A tyrosine on one helix of the target, a Sel1 repeat family protein from Butyrivibrio, offers a binder both a ring to lean on and a hydrogen-bonding partner. The site around it includes a helical stretch rich in valine, methionine and leucine, along with several aspartates. The binder is a 66-residue miniprotein that meets this surface with two helices. Every structure and outcome here is computed, and nothing has been measured.

Target sequence: MTNAEEMFMKGNLKEAFNIFLSLAQQGDGRAMYFLALYYALGLGDIDFPDDVLAGKLLSKGAEAGDLLARLNTAYAFEPESHEFTAAINDLFDKIKDLADSGDIFAQNEIADLYMNGWGTAKDLEKGLSILKSCSEKGLWLSSYRLAQYYDSLETGEGQKESMFWLHKAADQGCEKAEVVIKVMELLED

Starting binder: GPKTAKQLRAEVDALSPRLIHLFLLQGPPASDRRAVYAEYLVVKEELIALIFKYKEVKRREEEAAQ

Co-folded model of the target and the binder:
Amino acid sequence: MTNAEEMFMKGNLKEAFNIFLSLAQQGDGRAMYFLALYYALGLGDIDFPDDVLAGKLLSKGAEAGDLLARLNTAYAFEPESHEFTAAINDLFDKIKDLADSGDIFAQNEIADLYMNGWGTAKDLEKGLSILKSCSEKGLWLSSYRLAQYYDSLETGEGQKESMFWLHKAADQGCEKAEVVIKVMELLED
Amino acid sequence: GPKTAKQLRAEVDALSPRLIHLFLLQGPPASDRRAVYAEYLVVKEELIALIFKYKEVKRREEEAAQ
Repeated sequence: MTNAEEMFMKGNLKEAFNIFLSLAQQGDGRAMYFLALYYALGLGDIDFPDDVLAGKLLSKGAEAGDLLARLNTAYAFEPESHEFTAAINDLFDKIKDLADSGDIFAQNEIADLYMNGWGTAKDLEKGLSILKSCSEKGLWLSSYRLAQYYDSLETGEGQKESMFWLHKAADQGCEKAEVVIKVMELLED
Repeated sequence: GPKTAKQLRAEVDALSPRLIHLFLLQGPPASDRRAVYAEYLVVKEELIALIFKYKEVKRREEEAAQ
């Protein structure tokens, strides 16, 4: 795991951005994958999400050989379309090999493939277990994804579980999650 | 008429899950993130204002009950 990736996981998002930018300028496809996350989520000093720039960065990351960028370009196709299915089937084993080699970001990404049955048999519990394992290793992206999942259940119990994972994401360095938590904490004062 | 602290708290409790939902909608695999983000900012400001109004009215009701 690179120094920039460690900074990203610890919530040093502004400093990590500058290193990713420099690496991307040198042709590093994984850095382009990370920069796309910044523009998609409005991280660090990015005030507003920019889906167009994020998409361009993913395309360039894929061209530079990054498997996670390539996976994310596949998501632009309609789910279950021929184009989507062909792209995912070409990628699943490659992403799995990367995840099995210890790449925590590949582990985070493959969880959604299991949860949705994309390139593999659908296995919700396996996908959730992978996200929880990544969260235990300190990855706020996985805690964020768990919060998203439980929120999507649209139940009171799901909302409570979502709040647990949102708190964890904030504790792990997701500054935007911390902003939401602080608004809720205004009631405590 | 003017709202009570109880009524304002109910409004806070109804709006809070929407802020959380809008925040979480911004993440992958989101589409229309710009529109979701704009609505998130509006709801955030509304919730903050509502919380402060609730706390002010609650304080006044507690003082009046002494």

At the start, the binder's first helix lays Phe23 and Leu24 against that tyrosine, Tyr144, while its second runs from the target's Asp51 to its Leu186 and Leu187. Each step mutates the template, meaning the best design so far.

Step 1 combines Val12 to Tyr, Phe23 to Ile and Asp32 to Lys, and is expected to reduce affinity. Ile23 still meets the target's Lys176 and Val180 but gives up the ring's packing against Tyr144, Leu166 and Ala177. Tyr12 touches target Leu187 as valine did, and position 32 is peripheral in either form. The lost ring is the likeliest cause, though it is not tested alone.

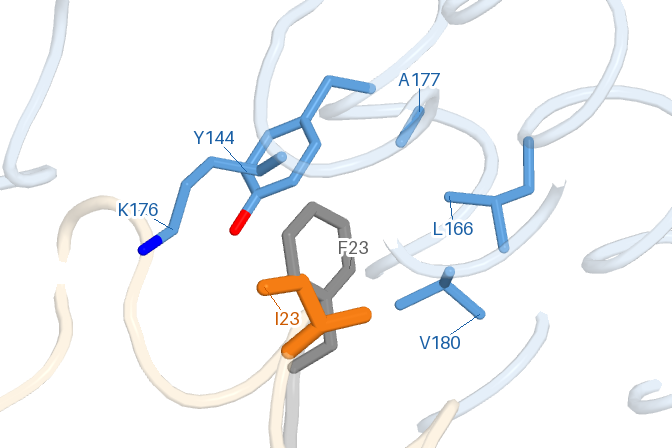
Phe23 to Ile, with the old side chain gray, the new one orange, and target Tyr144, Leu166, Lys176, Ala177 and Val180 blue. Only one of the repeated predictions is pictured each time, with dashes for its possible hydrogen bonds; only those that persist from model to model count as bonds in the text.

Step 2, Arg33 to Glu, is about level by the score, so the template stays. Glutamate remains against target Ala40 but loses the salt bridge to Asp51. Either that pairing contributes little, or new backbone hydrogen bonds from binder Gln26 to target Tyr144 and Gln148 compensate.

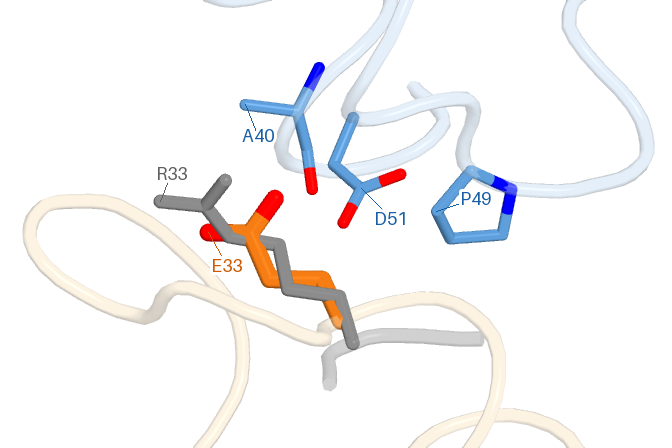
Arg33 to Glu beside target Ala40, Pro49 and Asp51.

In step 3, Leu19 to Glu with Asp32 to Glu is strongly disfavored by the calculation. The variant cannot be placed reliably on the target. Leu19 had rested on the target's Val183 and Met184, and the cost of burying a charge there is a more plausible cause than the conservative change at position 32.

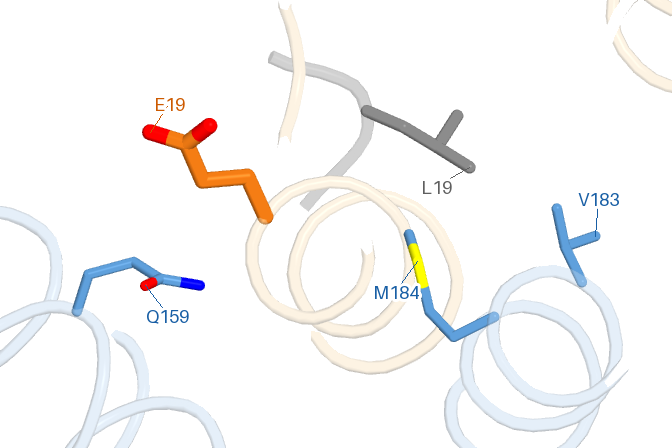
Leu19 to Glu, overlaid on the template's pose, with target Gln159, Val183 and Met184.

Step 4 brings Pro17 to Val, Arg33 to Lys and Lys55 to His, which together are expected to enhance affinity. Val17 reaches target Gln159, where proline had no steady partner, and removing a proline may also stabilize the helix. Lys33 preserves the salt bridge to target Asp51. His55 keeps a hydrogen bond to the backbone of target Leu186 and adds packing against Leu187. The credit cannot be divided, and all three mutations enter the template.

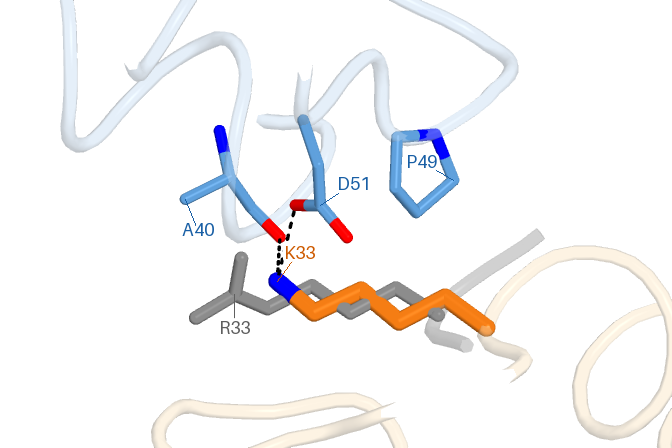
Arg33 to Lys with target Ala40, Pro49 and Asp51.

Step 5, Leu19 to Phe, is superior by the score and is carried forward. The ring retains leucine's contacts with target Val183 and Met184 and extends to Val180. Since this mutation comes alone, the gain belongs to it, probably through fuller coverage of the nonpolar patch.

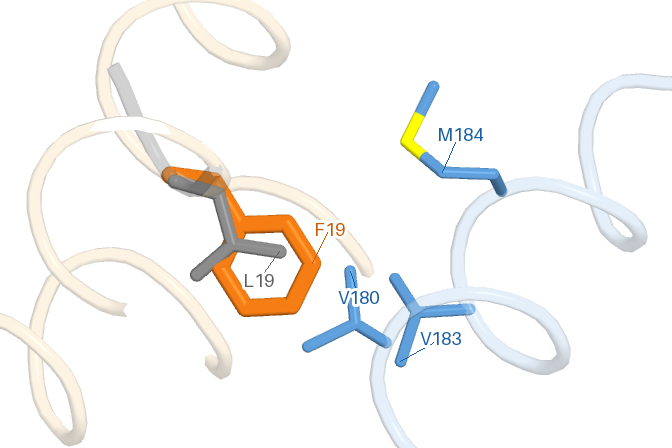
Leu19 to Phe against target Val180, Val183 and Met184.

Step 6 pairs Tyr37 to Gln with Tyr40 to Met, and the calculation disfavors it. Gln37 still touches the target loop at Phe48 but loses Pro49 and the hydrogen bond to the Asp47 backbone. Met40 lacks even the glancing contact that tyrosine made with target Val179 and Val180. Flexible side chains may fill this space less well than rings.

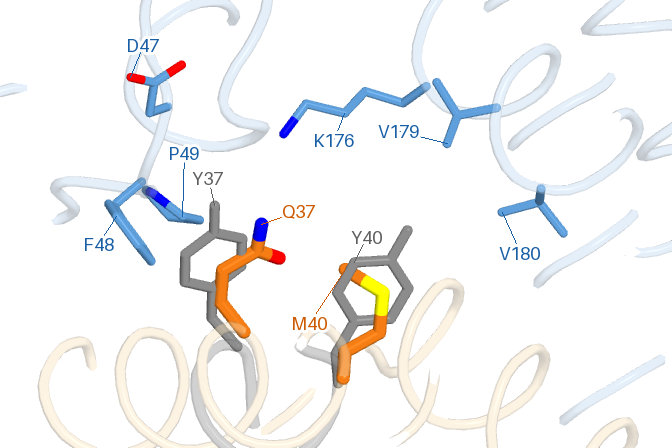
Tyr37 to Gln and Tyr40 to Met, with target Asp47, Phe48, Pro49, Lys176, Val179 and Val180.

Arg9 to Phe, His21 to Ile and Lys33 to Val make up step 7, which is expected to reduce affinity sharply. No dependable binding pose emerges. In the template, Arg9 lies against target Leu187, while His21 and Lys33 pair with target Asp151 and Asp51, respectively. Leaving both acids facing nonpolar side chains could be costly, but the individual effects are unknown.

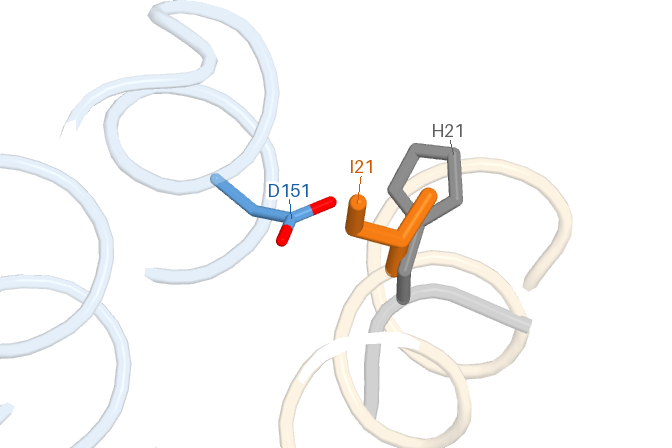
His21 to Ile, overlaid on the template's pose, near target Asp151.

Step 8, Ile48 to Phe, is far inferior by the score. Phenylalanine meets the same target residues as isoleucine, Val183 and Leu186, but the binder's Arg9 and Tyr54 both lose touch with target Leu187. The larger side chain may wedge this end of the interface apart.

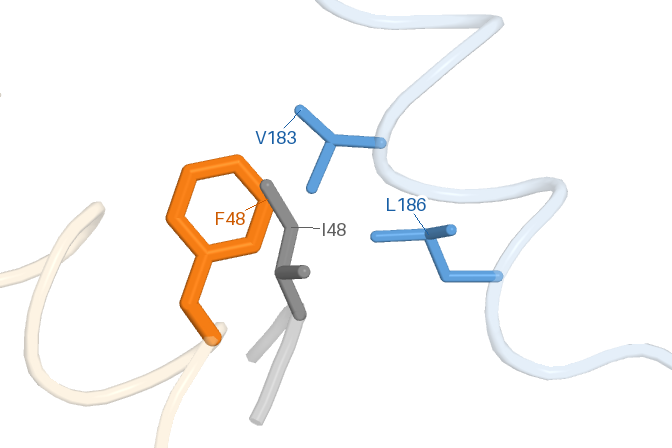
Ile48 to Phe against target Val183 and Leu186.

With His21 to Tyr, step 9 is expected to reduce affinity. Histidine lies against target Asp151 and hydrogen-bonds to it, whereas tyrosine only grazes it. The backbone bond from binder Pro28 to target Gln148 also disappears. Tyrosine can donate a hydrogen bond, but its hydroxyl probably sits too far out for this partner.

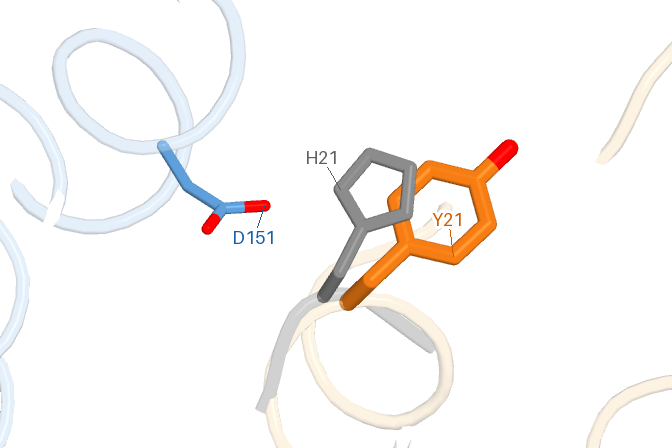
His21 to Tyr beside target Asp151.

Step 10 introduces Arg9 to Tyr, Phe19 to Val and Gln26 to Phe, and is heavily disfavored by the calculation. Val19 holds on to target Met184 but falls short of Val180 and Val183. Tyr9 keeps the contact with target Leu187, and Phe26, like the glutamine before it, only skims the surface. The shrinkage at position 19 is a reasonable suspect, given step 5.

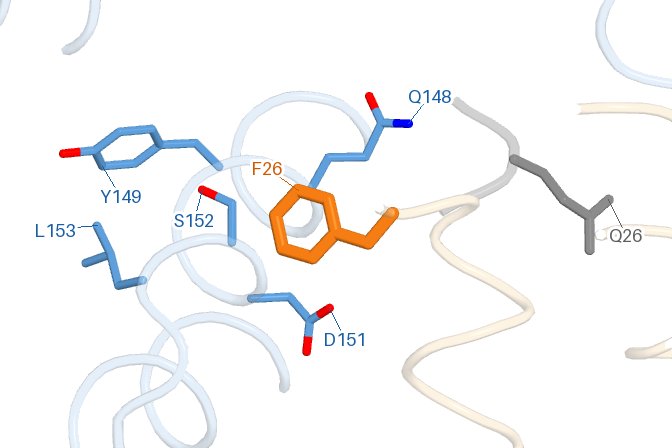
Gln26 to Phe, with the old binder overlaid on the new pose, near target Gln148, Tyr149, Asp151, Ser152 and Leu153.

In step 11, Asp13 to Phe is much inferior by the score. Aspartate just brushes target Leu187, and phenylalanine finds no steady partner. Packing is lost between binder Arg9 and target Leu187, and between binder His21 and target Asp151, but the contacts do not readily explain so large a drop.

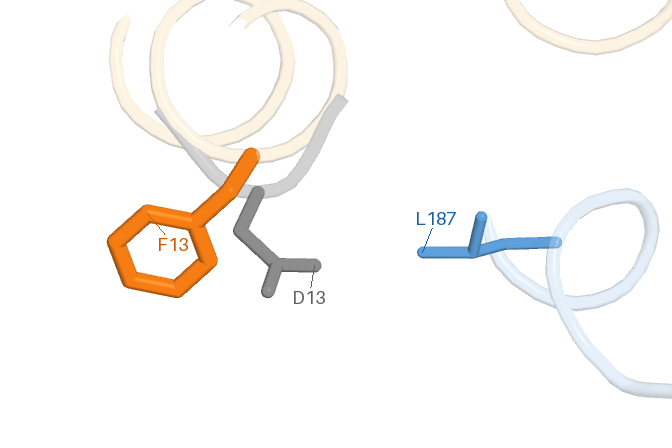
Asp13 to Phe near target Leu187.

Step 12, Pro28 to Asn with Lys33 to Arg, is favored by the calculation, and both mutations join the template. Arg33 keeps the salt bridge to target Asp51 and trades a hydrogen bond to the Ala40 backbone for packing against Ala40 and Pro49. Asn28 loses proline's backbone bond to target Gln148. Elsewhere, binder Tyr37 gains target Lys176 and binder Leu41 gains target Phe48. A more flexible loop may let the second helix settle, although either mutation could be responsible.

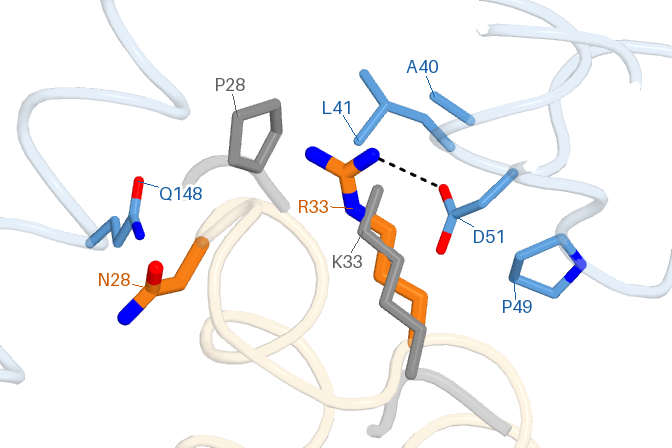
Lys33 to Arg and Pro28 to Asn, with target Ala40, Leu41, Pro49, Asp51 and Gln148.

Phe23 to His and Tyr54 to Asn, in step 13, are expected to reduce affinity greatly. His23 hydrogen-bonds to target Tyr144 but no longer reaches Leu166 or Ala177, and the backbone bonds from binder Leu24 and Gly27 to that tyrosine vanish. Asn54 gives up target Leu187. Both mutations put smaller, more polar groups at largely nonpolar surfaces, so both may contribute.

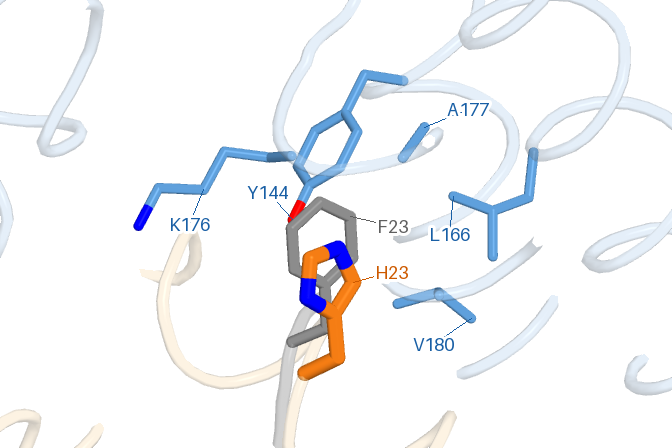
Phe23 to His among target Tyr144, Leu166, Lys176, Ala177 and Val180.

Step 14 changes Phe19 to Tyr, Phe23 to Leu and His55 to Phe, a set that is inferior by the score by a wide margin. Tyr19 keeps the same partners but brings a hydroxyl to a greasy patch. Leu23 loses packing against target Tyr144, Leu166 and Ala177, just as isoleucine did. Phe55 touches target Leu186 and Leu187 without histidine's hydrogen bonds to their backbone. Any of these could carry a penalty.

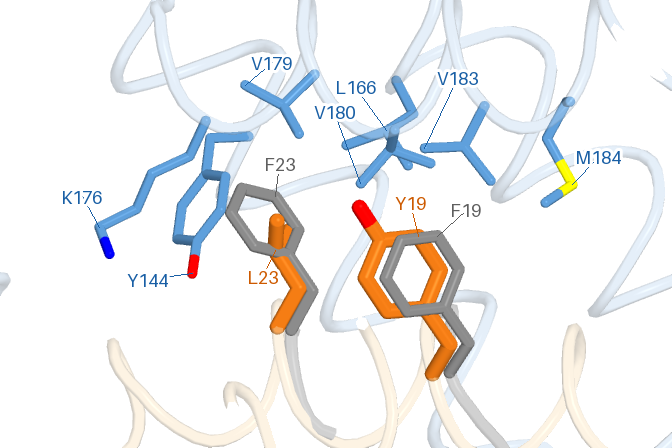
Phe23 to Leu and Phe19 to Tyr, with target Tyr144, Leu166, Lys176, Val179, Val180, Val183 and Met184.

Step 15 takes Phe19 to Gln and Leu24 to Gln, and the calculation strongly disfavors the result. Its position on the target is uncertain. Phe19 had covered the target's Val180, Val183 and Met184, and Leu24 had nestled among its Tyr144, Ala147, Gln148 and Asp151. Polar amides probably replace that hydrophobic packing poorly.

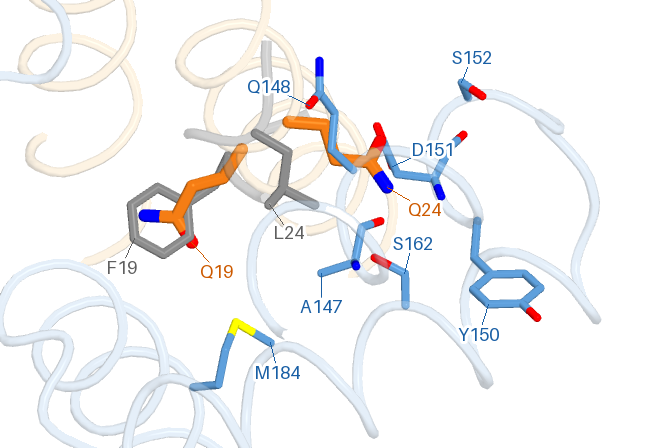
Leu24 to Gln and Phe19 to Gln, overlaid on the template's pose, with target residues including Ala147, Gln148, Asp151 and Met184.

The best design is the template from step 12, which is far superior to the start by the score. It carries Pro17 to Val, Leu19 to Phe, Pro28 to Asn and Lys55 to His, with position 33 back at arginine.

Final binder: GPKTAKQLRAEVDALSVRFIHLFLLQGNPASDRRAVYAEYLVVKEELIALIFKYHEVKRREEEAAQ

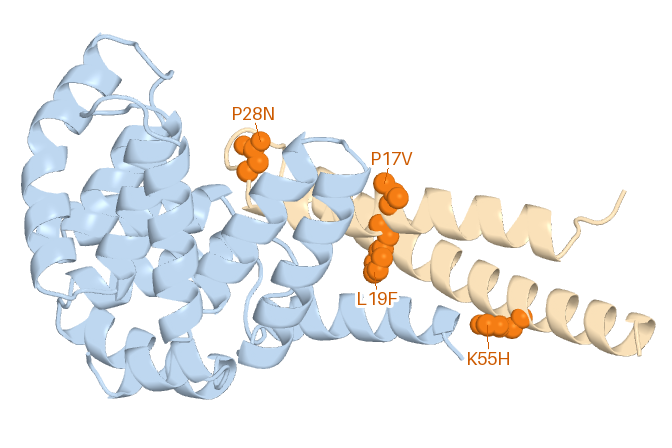
The final complex, with the target pale blue, the binder pale orange and side chains that differ from the start as orange spheres.

Against this target, the predictions favor a hydrophobic center on the binder's first helix. The clearest evidence is for Phe19, spread over the target's Val180, Val183 and Met184. Binder Phe23 and Leu24 sit against target Tyr144, and every variant replacing either fares worse, though always alongside other mutations. On the second helix, the preference is for isoleucine over phenylalanine at 48, and for designs that keep Tyr37 on the target's Phe48 loop and Tyr54 on its Leu187.

Around that center, the favored designs have His21 bonded to target Asp151, His55 bonded to the target backbone at Leu186, and valine rather than proline at 17. They also place arginine or lysine at 33, opposite target Asp51, although reversing that charge alone makes little difference. The predictions argue against small or polar side chains at 19, the loss of phenylalanine at 23, and adding bulk indiscriminately: a larger aromatic side chain helps at 19, where it reaches more nonpolar surface, but is disfavored at 13, 21 and 48, where it finds no new partner.